Engineer: One target aspartate is ringed by a leucine, a phenylalanine, a lysine and an asparagine from the starting antibody. It belongs to a putative pterin-4-alpha-carbinolamine dehydratase from the Terrabacteria group.

Target: MSDLSREQCVKPQKGMPPLSGNEVDNLLPLAEGWLVIDSEEVPKLQKTFRFKRYKDALDFVVAVGWAADEQDHHPKITIEYGKVTVEWWTHVINGLHRNDFIMAAKTDEIYRSREDTKPRIS

Starting Fv, numbered sequentially along each chain: VH: QVQLVQSGAEVVKPGASVKVSCKASGYSFDQGLSHWVRQAPGQGLEWIGSIFVDIGLANYAQKFQGRATLTVDTSISTAYMELSRLRSDDTAVYYCTRLDKEGEKYKYVWGKGTTVTVSS VL: DIVMTQTPLSLSVTPGQPASISCKSSQSFLDSDGNKSLSWYLQKPGQSPQSLIYKVSNLASGVPDRFSGSGSGTDFTLKISRVEAEDVGVYYCGQKHYNRITFGSGTKVEIK

Backbone model:
Amino acid sequence: MSDLSREQCVKPQKGMPPLSGNEVDNLLPLAEGWLVIDSEEVPKLQKTFRFKRYKDALDFVVAVGWAADEQDHHPKITIEYGKVTVEWWTHVINGLHRNDFIMAAKTDEIYRSREDTKPRIS
Amino acid sequence: QVQLVQSGAEVVKPGASVKVSCKASGYSFDQGLSHWVRQAPGQGLEWIGSIFVDIGLANYAQKFQGRATLTVDTSISTAYMELSRLRSDDTAVYYCTRLDKEGEKYKYVWGKGTTVTVSS
Amino acid sequence: DIVMTQTPLSLSVTPGQPASISCKSSQSFLDSDGNKSLSWYLQKPGQSPQSLIYKVSNLASGVPDRFSGSGSGTDFTLKISRVEAEDVGVYYCGQKHYNRITFGSGTKVEIK
Repeated sequence: MSDLSREQCVKPQKGMPPLSGNEVDNLLPLAEGWLVIDSEEVPKLQKTFRFKRYKDALDFVVAVGWAADEQDHHPKITIEYGKVTVEWWTHVINGLHRNDFIMAAKTDEIYRSREDTKPRIS
Repeated sequence: QVQLVQSGAEVVKPGASVKVSCKASGYSFDQGLSHWVRQAPGQGLEWIGSIFVDIGLANYAQKFQGRATLTVDTSISTAYMELSRLRSDDTAVYYCTRLDKEGEKYKYVWGKGTTVTVSS
Repeated sequence: DIVMTQTPLSLSVTPGQPASISCKSSQSFLDSDGNKSLSWYLQKPGQSPQSLIYKVSNLASGVPDRFSGSGSGTDFTLKISRVEAEDVGVYYCGQKHYNRITFGSGTKVEIK
């Protein structure tokens, strides 16, 4: 279990540089299944989460949204039937910050905890 | 004015490696992507890979995964492409390109290319 | 990977006449902002490629307005309203889907 999911986000300052290559190299392996995508030259962390029922996807989106508000760091979330795509990046630095990896880890924890607690249907 | 200056032509033997450089001038090298594209004689454009210049994270075309290595040296505003285990069909002109924004419009600035000839 | 198919492979045009080049993708694509990152490039003889169009229909910086781009779904078109001698070269479409880029095979444009 990554310790990142238990960290708290900190407020980044305008003009602060994005993470260095070494910092990303240390953090990216902890964000298993997350990809760094190019969005108009801005790096963002992206992962897609799968669901059988739309209600379960909606509940997940709400839980991620509450975590985002609690940490004052907000993602782009796209909900579709059967899947939710979550993107983390830091607007004020136009790139990746440790907060993005913290929130990626919290997102994974929210998904895993909800899958572990669902009733089995058999 | 944004310019990309590439290293000179290379003649190499099969099985060797080549490293091509691409120096940016008149251009902020602290954000964005450097892209690498090649063109074999008489052929079209083929994407090799791209690298975020600030974080050094690269993404490669499947064909080049494991043979191409993209790196950057931000202290001298230079991106590099290394291709290993060269073979005759790697003979091509290798281009670097980067997005340049002018006001609300975009364009890609291209280097002049580096000819790599793989010959026995 | 997404395959980009260009037609025609070559085009011979009388000066002052229009030209049209088609580019078709093997599947639909969107970037993370809901845009289609479909670009057009011109490679003049002996030169590096240069940008013409980005995001399907936007003129790149410094490109004259006789060039236009359009398309939707998997079908895209570059038009030149009046071909000039300086427009000779090979035209490529290219797409970016997330972090991956592919190009069409090119369309050679010549003057009759």

Analyst: That is target D38, on a strand just ahead of the acidic loop residues E40 and E41. Every structure and binding outcome here is computed, not measured.

Engineer: Is heavy-chain L33V + light-chain S37E predicted to bind better, worse or the same as the start?

Analyst: Better, so it becomes the running best. In CDR-H1, valine keeps leucine's side-chain contact and backbone hydrogen bond with target E41, but loses D38 in this model. Light-chain 37, previously without steady contact, now grazes target E40, while heavy-chain Y106 loses its hydrogen bond there. These contacts don't explain the gain.

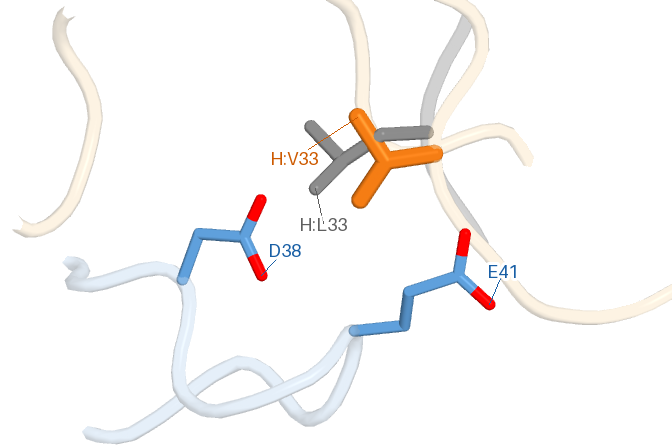
Heavy-chain L33V beside target D38 and E41, with the old side chain gray, the new one orange and target residues blue. Only one of the repeated predictions is pictured each time, with dashes for its possible hydrogen bonds; the text counts only contacts that most of the models share.

Engineer: How would you tag the prediction for heavy-chain F52I: better, worse or tie?

Analyst: Worse, by far, with no reliable placement on the target. The CDR-H2 phenylalanine lies against target V36, D38 and P43. Isoleucine is also hydrophobic, but probably cannot replace that broad, flat ring.

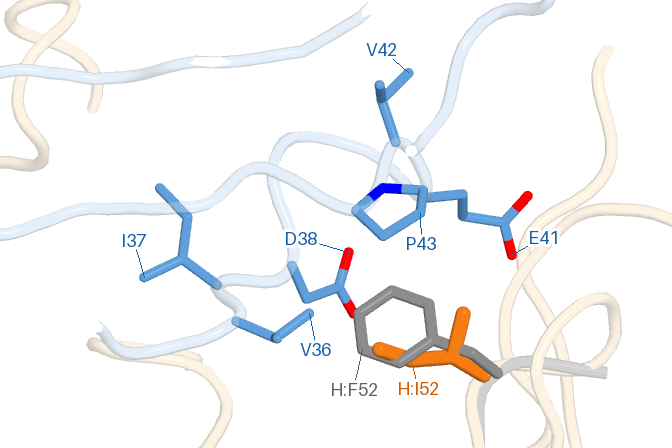
Heavy-chain F52I laid onto the earlier pose, near target V36, D38 and P43.

Engineer: Does heavy-chain D54A + L57V make a better predicted binder?

Analyst: No, a much worse one, whose position is uncertain. In CDR-H2, D54 brushes target P18, and L57 rests on target L28 and V36. Valine may be too short for that hydrophobic patch, though either replacement could be responsible.

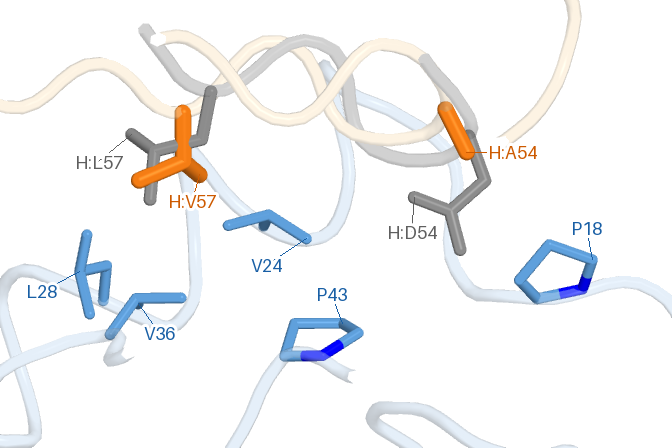
Heavy-chain D54A + L57V near target P18, L28 and V36.

Engineer: Is heavy-chain F52Y + light-chain N99V expected to be better, worse or the same?

Analyst: Worse. Tyrosine keeps the ring's contacts and adds a hydrogen bond to target D38. In CDR-L3, however, N99 bonds to the backbone of target V36 and D38 and touches I37, whereas valine only skims D38. Losing the amide plausibly outweighs the gains, including new bonds to target S39 and E41, but neither replacement is isolated.

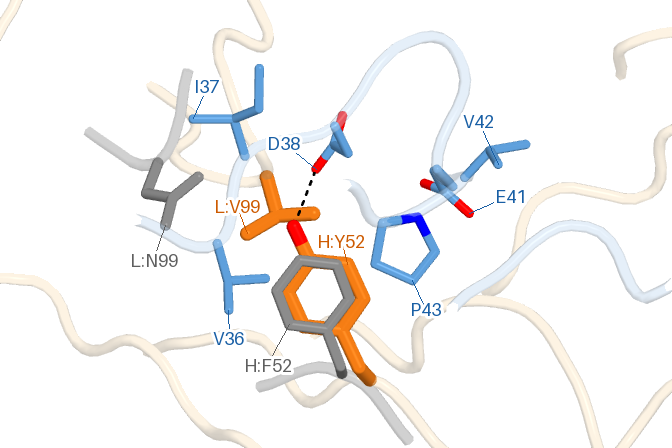
Heavy-chain F52Y + light-chain N99V around target V36, I37 and D38.

Engineer: Which predicted tag fits heavy-chain F52G?

Analyst: Worse, by a wide margin, and no trustworthy complex emerges. Glycine removes the whole side chain covering target V36, D38 and P43, again suggesting that the ring anchors the interface.

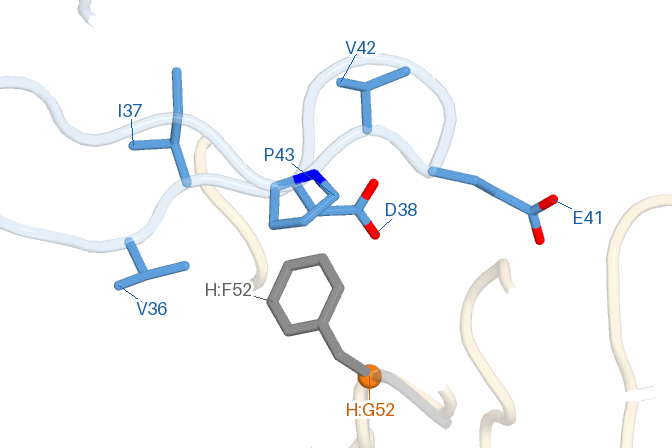
Heavy-chain F52G laid onto the earlier pose, near target V36, D38 and P43.

Engineer: Does light-chain S32N improve predicted binding?

Analyst: Yes, and it joins the running best. The CDR-L1 serine hydrogen-bonds to target E87 and, through its backbone, K76. Asparagine gives up the K76 bond, but bonds to both T78 and E87 and rests against T85. Its longer amide, both donor and acceptor, seems to suit these polar strands.

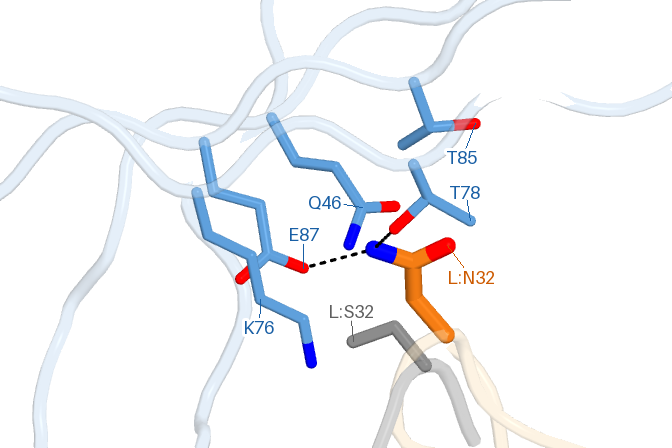
Light-chain S32N among target K76, T78, T85 and E87.

Engineer: Is heavy-chain Y106Q predicted to be better, worse or the same?

Analyst: About the same, so tyrosine stays. Neither side chain holds a steady target contact from this CDR-H3 position. Elsewhere, heavy-chain Q31 loses its bond to target I93 and heavy-chain L57 leaves target L28, at no evident cost.

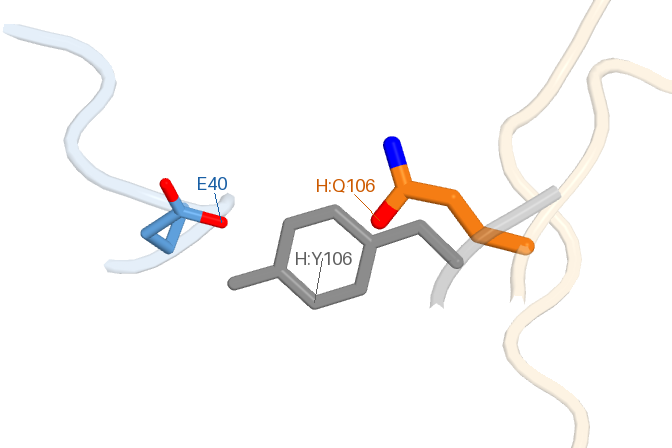
Heavy-chain Y106Q with target E40.

Engineer: Can you tag the prediction for heavy-chain V33A + K101H?

Analyst: Far worse, without a dependable binding arrangement. In the running best's current model, V33 touches target D38 and E41, and K101 in CDR-H3 grazes target E40. Alanine offers less surface and histidine is mostly uncharged, so either could weaken the hold on this acidic stretch.

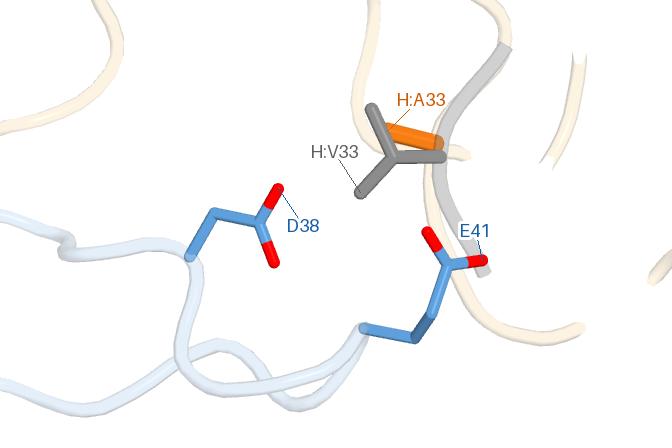
Heavy-chain V33A laid onto the earlier pose, beside target D38 and E41.

Engineer: Does heavy-chain Y106F make a better predicted binder?

Analyst: No, a far worse one that cannot be placed with confidence. Y106 has no steady target contact to lose, so contacts don't explain it. Since glutamine is tolerated, a polar group may matter here.

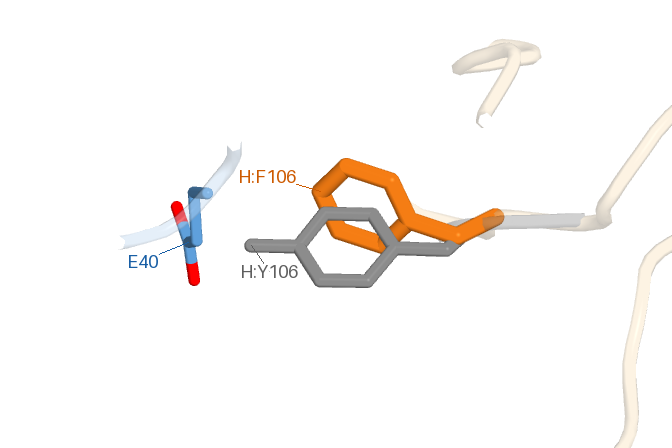
Heavy-chain Y106F with target E40.

Engineer: Is heavy-chain L57Y expected to be better, worse or the same?

Analyst: About the same, and leucine stays. Tyrosine keeps target L28 and V36 and adds V24, while heavy-chain I55 gains target P18 and a backbone bond with G21. But heavy-chain Q31 loses its bonds to target I93 and N94, and heavy-chain F52 leaves V36. Gains and losses appear to cancel.

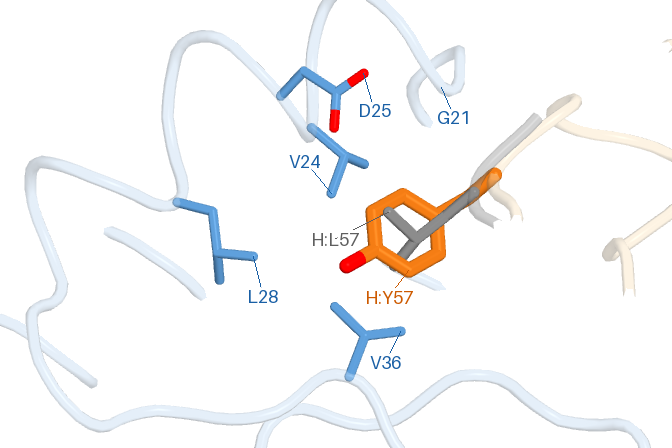
Heavy-chain L57Y against target V24, L28 and V36.

Engineer: What predicted tag does heavy-chain Y106L + light-chain D33H get?

Analyst: Much worse, with the docking unresolved. Light-chain D33, in CDR-L1, forms a salt bridge with target K76, though it also sits near the like-charged E87. Histidine removes that charge, and leucine makes heavy-chain 106 nonpolar, as phenylalanine does. Either could account for the drop.

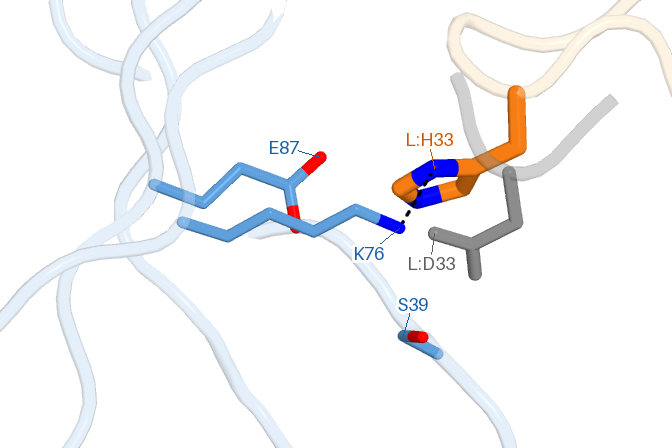
Light-chain D33H near target S39, K76 and E87.

Engineer: Does light-chain D33Y + Y98D improve predicted binding?

Analyst: No, it's about the same, so neither is kept. Tyrosine at 33 trades the salt bridge for hydrogen bonds to target K44 and E87, and lies against K76 and E87. In CDR-L3, aspartate at 98 loses the ring's contacts with target L35 and I37. The effects may offset each other, and the salt bridge seems replaceable in this pairing.

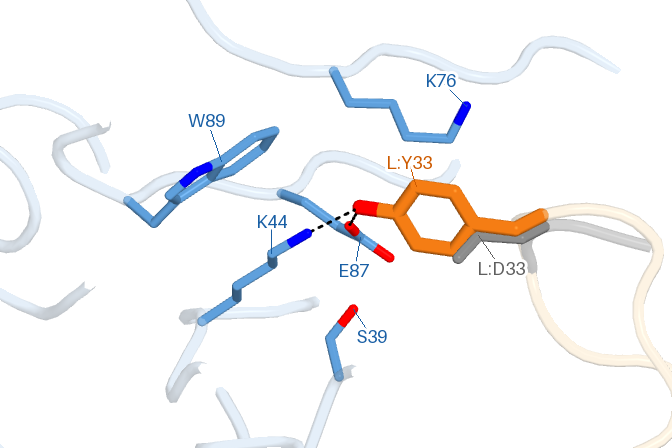
Light-chain D33Y near target K44, K76 and E87.

Engineer: Is heavy-chain G32S + light-chain N32D predicted to be better, worse or the same?

Analyst: Far worse, and the model settles on no credible fit. Heavy-chain G32, in CDR-H1, just reaches target E41, and serine might crowd that loop. Light-chain N32 bonds to target T78 and E87, where aspartate would swap a donor for a charge that repels E87. The two effects can't be separated.

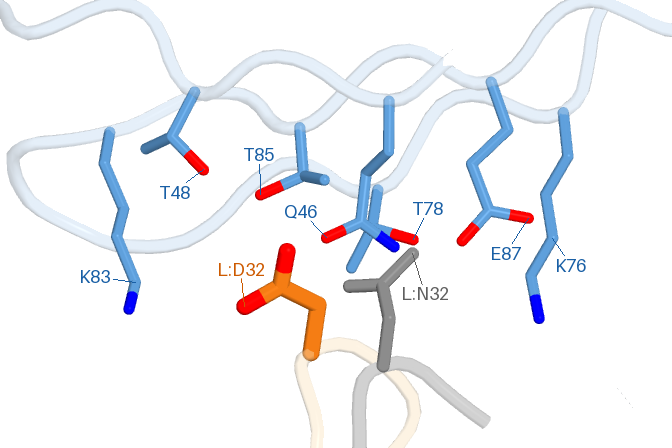
Light-chain N32D laid onto the earlier pose, near target T78, T85 and E87.

Engineer: How would you tag the prediction for heavy-chain L99V + light-chain L30S?

Analyst: Better, and both are carried forward. In CDR-H3, valine touches target E41 as leucine does, while light-chain 30, in CDR-L1, has no steady target contact either way. Heavy-chain F52 gains target I37 as light-chain Y98 loses it, heavy-chain V33 loses side-chain contact with target E41, and light-chain D33 no longer sits close to target E87. That eased repulsion may help, but neither replacement can be credited alone.

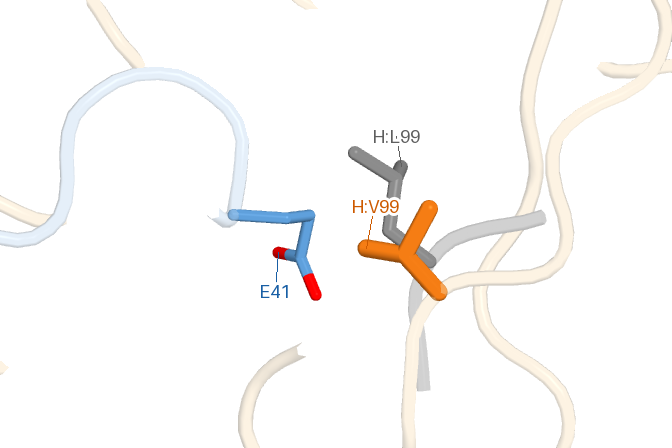
Heavy-chain L99V beside target E41.

Engineer: Which mutant is best overall?

Analyst: That one, with heavy-chain L33V + L99V and light-chain L30S + S32N + S37E. Its modelled interface is confident, and it is predicted to bind far better than the start.

Final design: VH: QVQLVQSGAEVVKPGASVKVSCKASGYSFDQGVSHWVRQAPGQGLEWIGSIFVDIGLANYAQKFQGRATLTVDTSISTAYMELSRLRSDDTAVYYCTRVDKEGEKYKYVWGKGTTVTVSS VL: DIVMTQTPLSLSVTPGQPASISCKSSQSFSDNDGNKELSWYLQKPGQSPQSLIYKVSNLASGVPDRFSGSGSGTDFTLKISRVEAEDVGVYYCGQKHYNRITFGSGTKVEIK

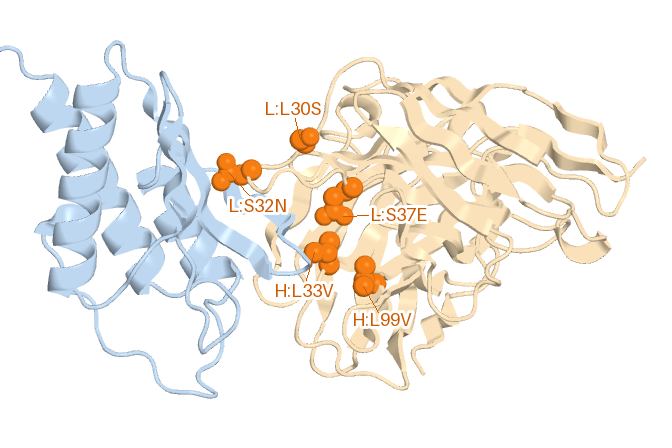
The final complex, with the target pale blue, the binder pale orange and side chains that differ from the start as orange spheres.

Engineer: So what does this target want?

Analyst: The predictions favor an aromatic ring at heavy-chain 52 over target V36 to P43, with heavy-chain I55 and a leucine or tyrosine at 57 covering the hydrophobic patch around target V24 and L28. Valines at heavy-chain 33 and 99 fit beside target D38 and E41.

On the light-chain side, they favor asparagine at 32 for target T78 and E87, and at 99 for the backbone of target V36 and D38. Light-chain K96, K55 and D33 pair with target D38, E40 and K76, respectively.

They disfavor losing the ring at heavy-chain 52 or making heavy-chain 106 nonpolar. Less certainly, since these come from paired replacements, they argue against shrinking heavy-chain 57, reducing heavy-chain 33 to alanine, removing the light-chain 99 amide or putting an acid at light-chain 32.